Biochemist: The target is the probable septum site-determining protein MinC from Ferrimonas.

Target sequence: MQQYGIEFTSSSFTLSVLKISGDDLSSIEQALINHTQKAPSLFENMSLVLDVSALSNQVALADVVALAKHHKLRPMGVRHAQAEHKIQAQALALPQLNSPKANASTGAATKVVHRSVRSGQQIYAQGGDLVILGSVSNGAEVIADGSIHILGTLRGRAIAGAQGQTDASVLVKDQQAEMISIGGYFWLSDAINQEYWQQSLLITQKEGQLQFQSISI

Starting binder: GRIRASLREDGRLYEFTYERNPDGTFNLVELRVDGELDLPYGVFRQRDEERNTQRILVLVEGLYFLAEFDLSSDDPAKPQFRLRKYDFR

Every structure and binding effect here is predicted, not measured.

Biochemist: The first step is p.Leu39Ile, in a binder loop with no steady target contact. What happens?

Structural biologist: It scores level with the starting design, which remains the current lead. The pose shifts, but isoleucine finds no lasting partner either.

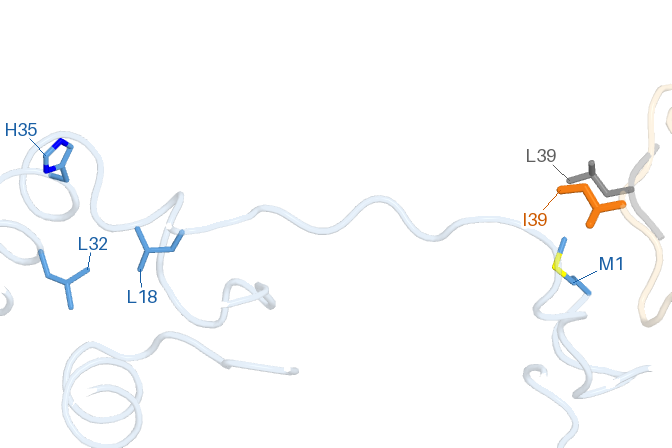
p.Leu39Ile near target Leu18, Leu32 and His35, with the old side chain gray, the new orange and target residues blue. Only one of the repeated predictions is pictured each time, with dashes for its possible hydrogen bonds; the discussion ignores those that don't recur across predictions.

Biochemist: Binder Arg45 makes backbone hydrogen bonds with target Gly184 and Phe186 and rests against Tyr185. What about p.Arg45Lys?

Structural biologist: The modelled interaction is about as strong, so arginine stays. Lysine keeps only the Gly184 bond, in a shifted pose. Backbone pairing needs no particular side chain, which may explain the tolerance.

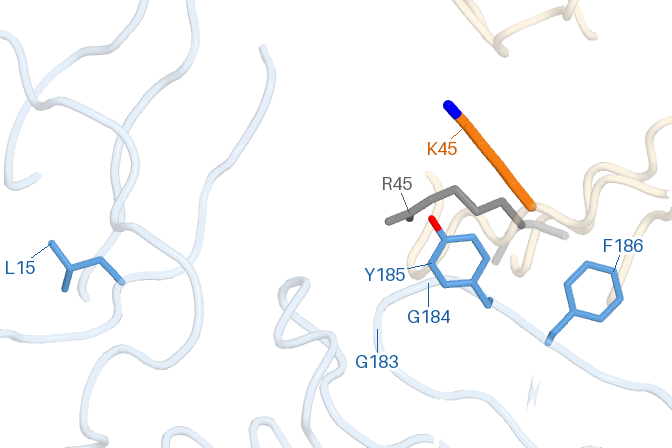
p.Arg45Lys beside target Gly184, Tyr185 and Phe186.

Biochemist: And p.Leu66Ile, where the leucine lies against target Phe186?

Structural biologist: It scores about the same and is not kept. Isoleucine only grazes target Phe186 and Leu188. As the pose moves, binder Tyr41 meets target Ile143 and binder Gln46 bonds to the Phe186 backbone, perhaps compensating.

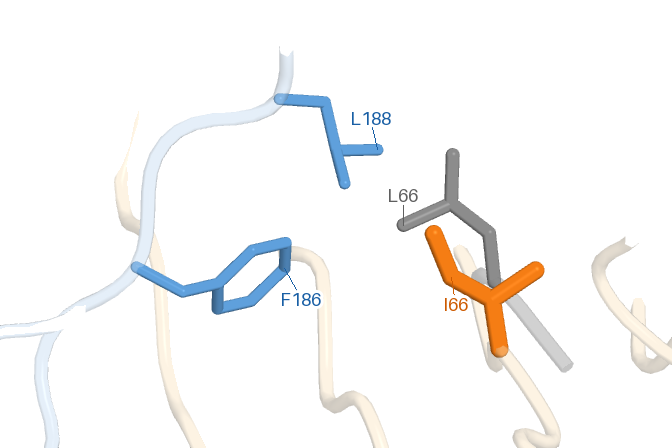
p.Leu66Ile with target Phe186 and Leu188.

Biochemist: Binder Leu57 sits on target Met179 and Phe186. How does p.Leu57Lys fare?

Structural biologist: It scores below the current lead, with no reliable pose. A charge is probably unwelcome on that hydrophobic patch.

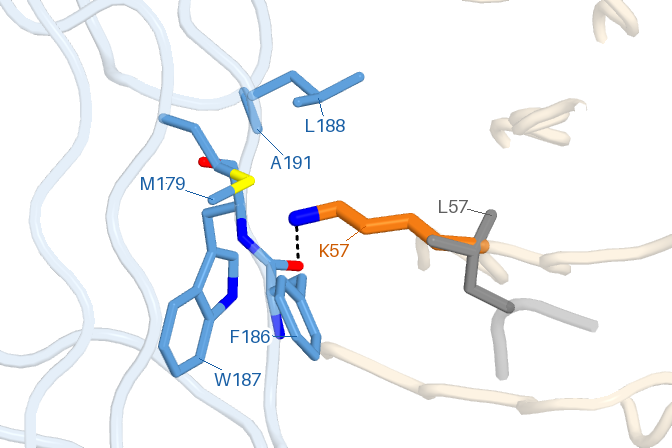
p.Leu57Lys near target Met179 and Phe186.

Biochemist: Next come p.Arg45Leu, p.Asp48Glu and p.Leu57Tyr. Arg45 pairs with the target backbone, Asp48 has no steady partner, and Leu57 covers the patch.

Structural biologist: This is expected to be a weaker binder, and its placement is uncertain. Tyrosine may crowd the patch, but the substitutions cannot be judged separately.

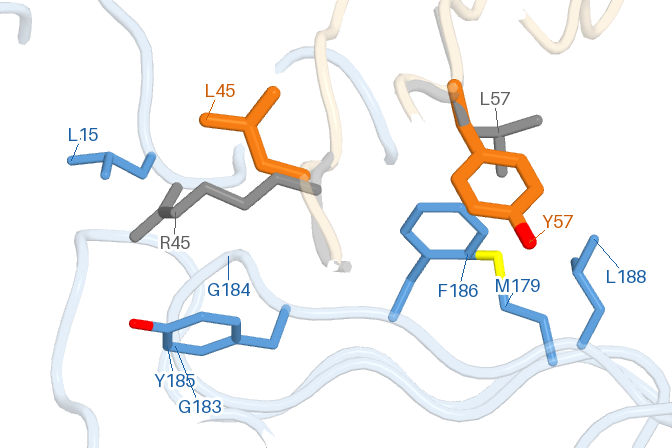
p.Arg45Leu and p.Leu57Tyr laid onto the earlier pose, near target Met179, Tyr185 and Phe186.

Biochemist: What about p.Phe44Ser with p.Ile56Val? Phe44 contacts target Ile159, Met179, Ser181 and Phe186, while Ile56 brushes Phe186.

Structural biologist: The modelled interaction gets weaker, and no dependable pose emerges. Trading a well-packed ring for a small polar group is the likelier cause, though valine may contribute.

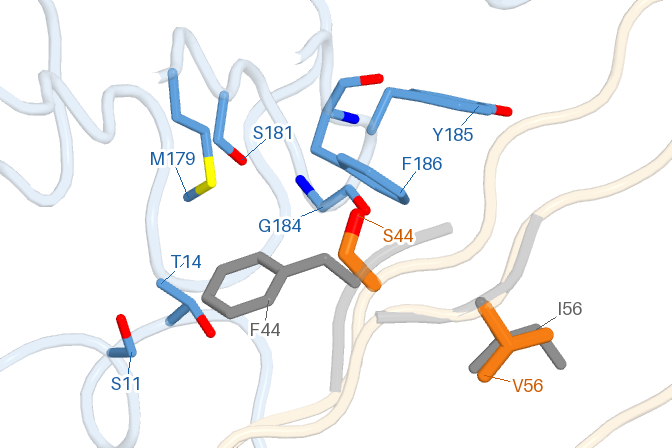
p.Phe44Ser and p.Ile56Val laid onto the earlier pose, near target Met179, Ser181 and Phe186.

Biochemist: Then p.Leu37Pro, at a loop position with no stable hold on the target?

Structural biologist: It scores above the starting design and becomes the current lead. Proline makes no steady contact either, but the pose shifts and binder Gln46 bonds to the target's Phe186 backbone. Proline may stiffen the loop; that bond alone is a doubtful explanation, since it also appears with p.Leu66Ile.

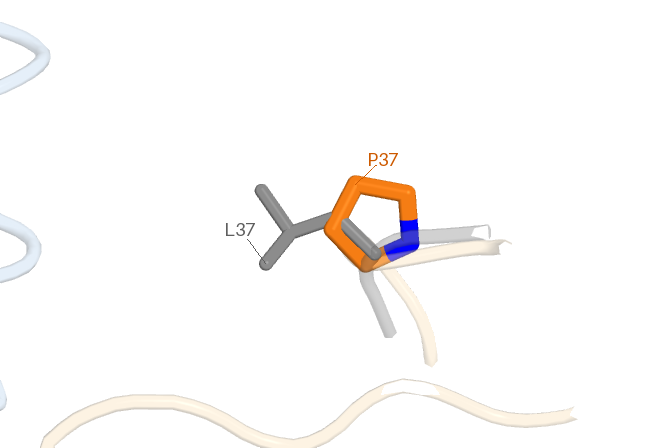
p.Leu37Pro, with the old binder laid onto the new pose and no target residue close enough to draw.

Biochemist: Now p.Val43Phe and p.Leu63Val. Val43 skims target Gly184, and Leu63 has no regular contact.

Structural biologist: Predicted binding is essentially unchanged, so neither is kept. The pose shifts and binder Arg45 adds a bond to the Gly184 backbone, but the new ring still only skims that glycine and Val63 remains unengaged.

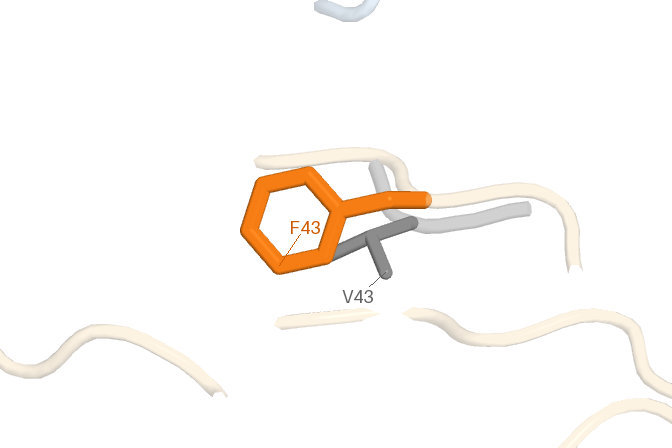
p.Val43Phe, with no target residue close enough to draw.

Biochemist: How about p.Arg55Ile, p.Ile56Tyr and p.Leu59His, all in one strand? Arg55 leans on target Phe186, Ile56 grazes it, and Leu59 has no steady partner.

Structural biologist: The variant scores far below the current lead and cannot be placed confidently. Losing arginine's long reach across Phe186 could matter, as could disturbing the binder's sheet.

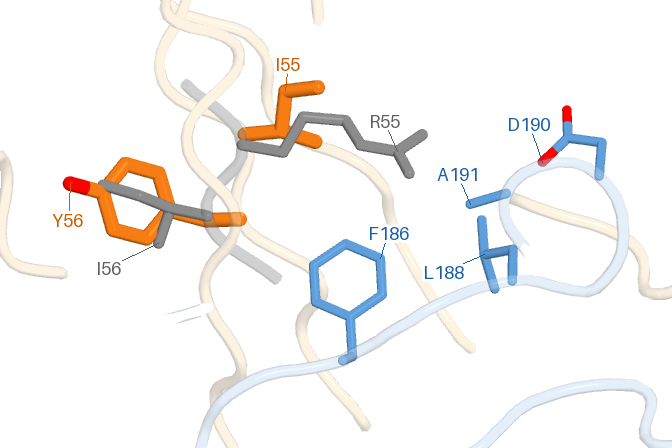
p.Arg55Ile and p.Ile56Tyr near target Phe186, Leu188 and Asp190.

Biochemist: And p.Arg55His with p.Phe88Leu? Arg55 lies on target Phe186, and Phe88 against Arg157, Glu178, Met179 and Leu188.

Structural biologist: The modelled interaction gets much weaker, with no trustworthy pose. Both replacements are shorter and may leave gaps, though either could be responsible.

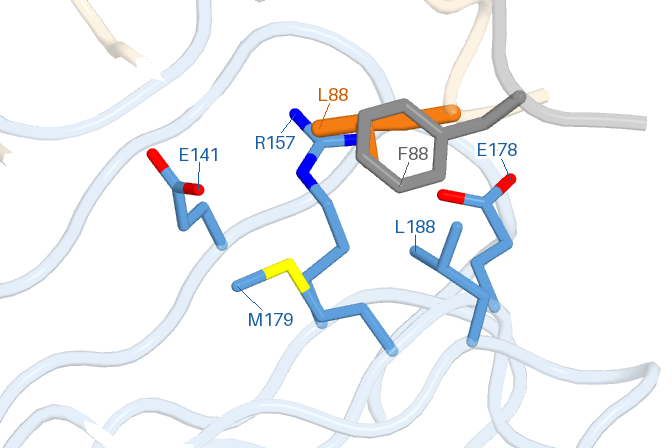
p.Phe88Leu laid onto the earlier pose, near target Arg157, Glu178, Met179 and Leu188.

Biochemist: The next step combines p.Arg20Leu, p.Pro22Leu and p.Tyr41Ala. None of the old residues touches the target consistently.

Structural biologist: This is expected to be a much stronger binder, and it becomes the current lead. In a shifted pose, binder Leu20 meets target Leu42. Binder Leu22 nestles against target Leu18, Phe43 and Met46, and its backbone bonds to His35. Ala41 makes no steady contact. Covering another hydrophobic patch could explain the gain, but no substitution is isolated.

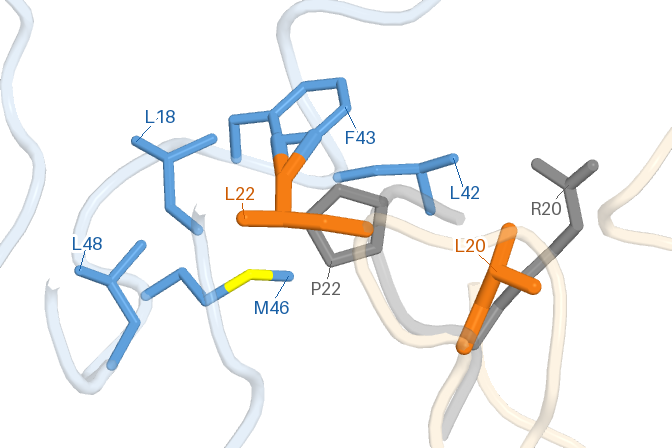
p.Pro22Leu and p.Arg20Leu near target Leu18, Leu42, Phe43 and Met46, with the old binder laid onto the new pose.

Biochemist: What of p.Leu59Asn and p.Glu61Asp? Leu59 now brushes target Glu141, while Glu61 has no lasting contact.

Structural biologist: The pair scores above the current lead and is carried forward. Asn59 still only brushes Glu141 and Asp61 gains no partner, so the contacts do not explain it.

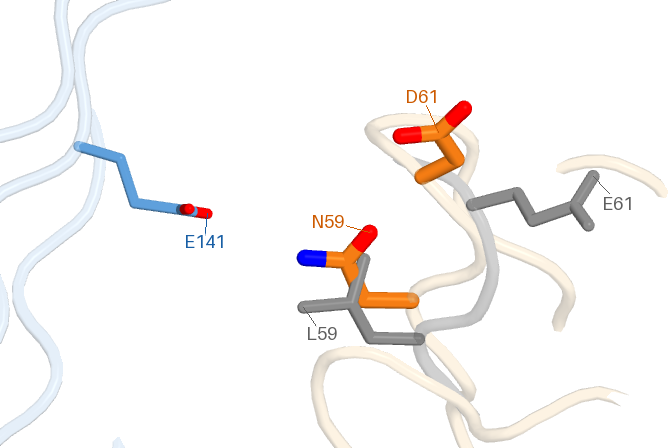
p.Leu59Asn and p.Glu61Asp with target Glu141.

Biochemist: Next are p.Asp38Gln, p.Leu39Ile and p.Arg47Tyr. The first two positions lack steady contacts, and Arg47 just reaches target Gln209.

Structural biologist: The modelled interaction holds about level, so the current lead stays. Tyrosine also only grazes Gln209, and the loop residues remain unengaged, suggesting that these positions contribute little.

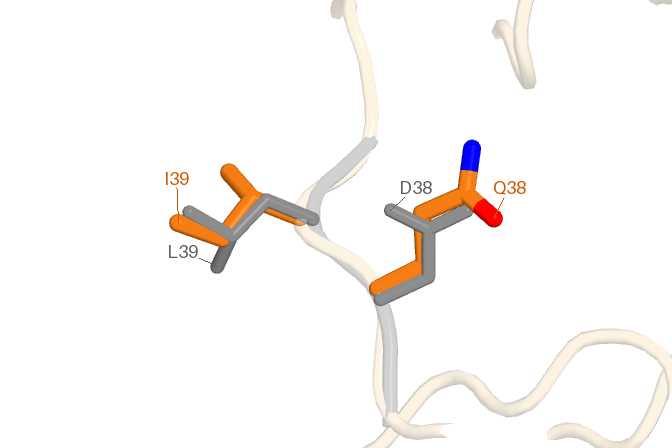
p.Leu39Ile and p.Asp38Gln, with the old binder laid onto the new pose and no target residue close enough to draw.

Biochemist: And p.Phe44Gly with p.Tyr86Lys? Phe44 covers target Ile159, Met179, Ser181 and Phe186, and Tyr86 rests on Leu188.

Structural biologist: That scores far below the current lead. Lys86 still reaches Leu188, but Gly44 scarcely meets Gly184 and Phe186. The pose shifts: binder Arg45 and Gln46 lose bonds to the target backbone, despite a salt bridge from binder Arg55 to target Asp190 and contact between binder Phe88 and Leu188. The missing ring probably anchors the strand pairing, though lysine may share the blame.

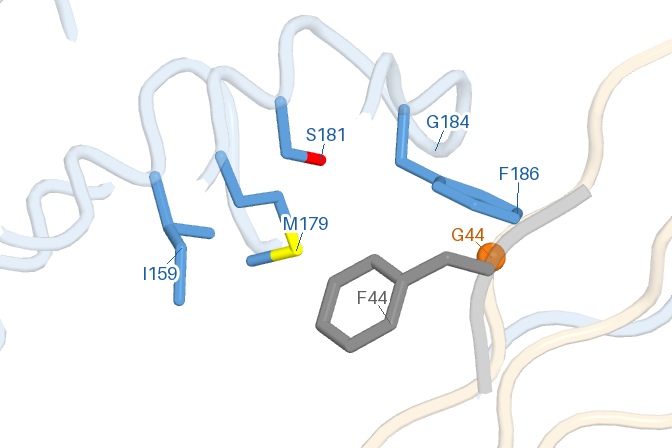
p.Phe44Gly with target Ile159, Met179, Ser181 and Phe186.

Biochemist: What about p.Leu22Trp, p.Arg45Trp and p.Leu57Glu? Leu22 has no steady contact in the current lead, Arg45 engages target Gly183 through Phe186, and Leu57 covers Met179 and Phe186.

Structural biologist: The prediction is a much weaker binder with no settled pose. Glutamate puts a charge on the hydrophobic patch, as lysine does, but either bulky tryptophan could also interfere.

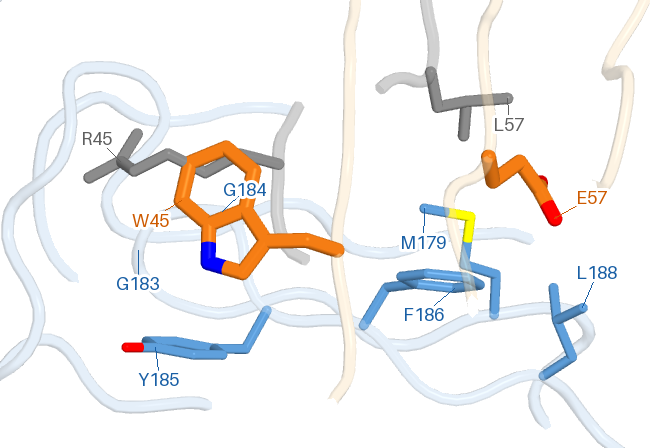
p.Arg45Trp and p.Leu57Glu near target Met179, Tyr185 and Phe186.

Biochemist: Then p.Asp23Ala, p.Phe44Pro and p.Tyr64Phe? Asp23 has no regular partner, Phe44 sits by target Ile159 and Met179, and Tyr64 hydrogen-bonds to target Glu141.

Structural biologist: The modelled interaction gets far weaker, and the pose is unreliable. Proline removes the aromatic ring and suits a strand poorly, while Phe64 lacks the hydroxyl that bonds to Glu141. Both are plausible causes.

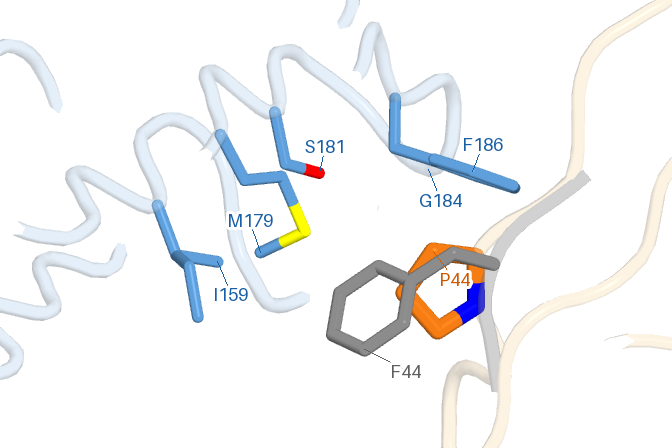
p.Phe44Pro near target Ile159, Met179 and Phe186.

Biochemist: How do p.Leu57Phe and p.Phe88Trp do? Leu57 touches target Met179 and Phe186, and Phe88 touches Arg157, Glu178 and Met179.

Structural biologist: They score far below the current lead. Both retain those partners and add target Leu188 as the pose shifts, so lost contacts do not explain it. The larger rings may crowd each other around Met179.

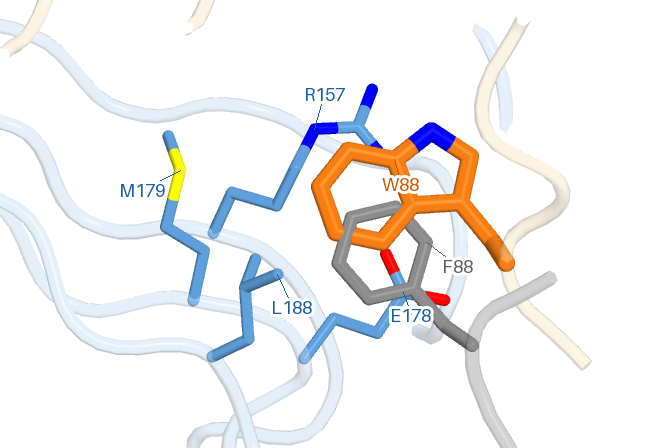
p.Phe88Trp with target Arg157, Glu178, Met179 and Leu188.

Biochemist: Which design is best overall?

Structural biologist: The one carrying p.Arg20Leu, p.Pro22Leu, p.Leu37Pro, p.Tyr41Ala, p.Leu59Asn and p.Glu61Asp. It is expected to be a much stronger binder than the start, and its interface is confidently predicted.

Final binder: GRIRASLREDGRLYEFTYELNLDGTFNLVELRVDGEPDLPAGVFRQRDEERNTQRILVNVDGLYFLAEFDLSSDDPAKPQFRLRKYDFR

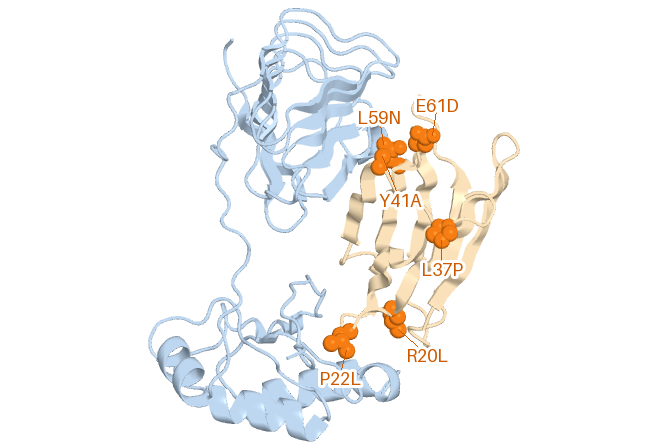
The final complex, with the target pale blue, the binder pale orange and side chains that differ from the start as orange spheres.

Biochemist: So what does this target want from a binder?

Structural biologist: The predictions favor a strand that bonds to the target backbone from Gly183 to Phe186, through binder Arg45 and Gln46; lysine is tolerated at 45. Beside it, they favor aromatic Phe44 and medium-sized, hydrophobic Leu57 on target Met179 and Phe186. Around that core, the binder's long Arg55 lies on target Phe186, Phe88 on Arg157, Glu178 and Met179, and Tyr86 on Leu188, while Tyr64 offers its hydroxyl to Glu141.

The gains come from outside this core, including leucines at binder positions 20 and 22, although their contacts do not persist in the final model. The predictions disfavor charge at 57 and, on evidence from combined substitutions only, small residues or proline at 44, rings at 57, shorter side chains at 55 and resizing Phe88.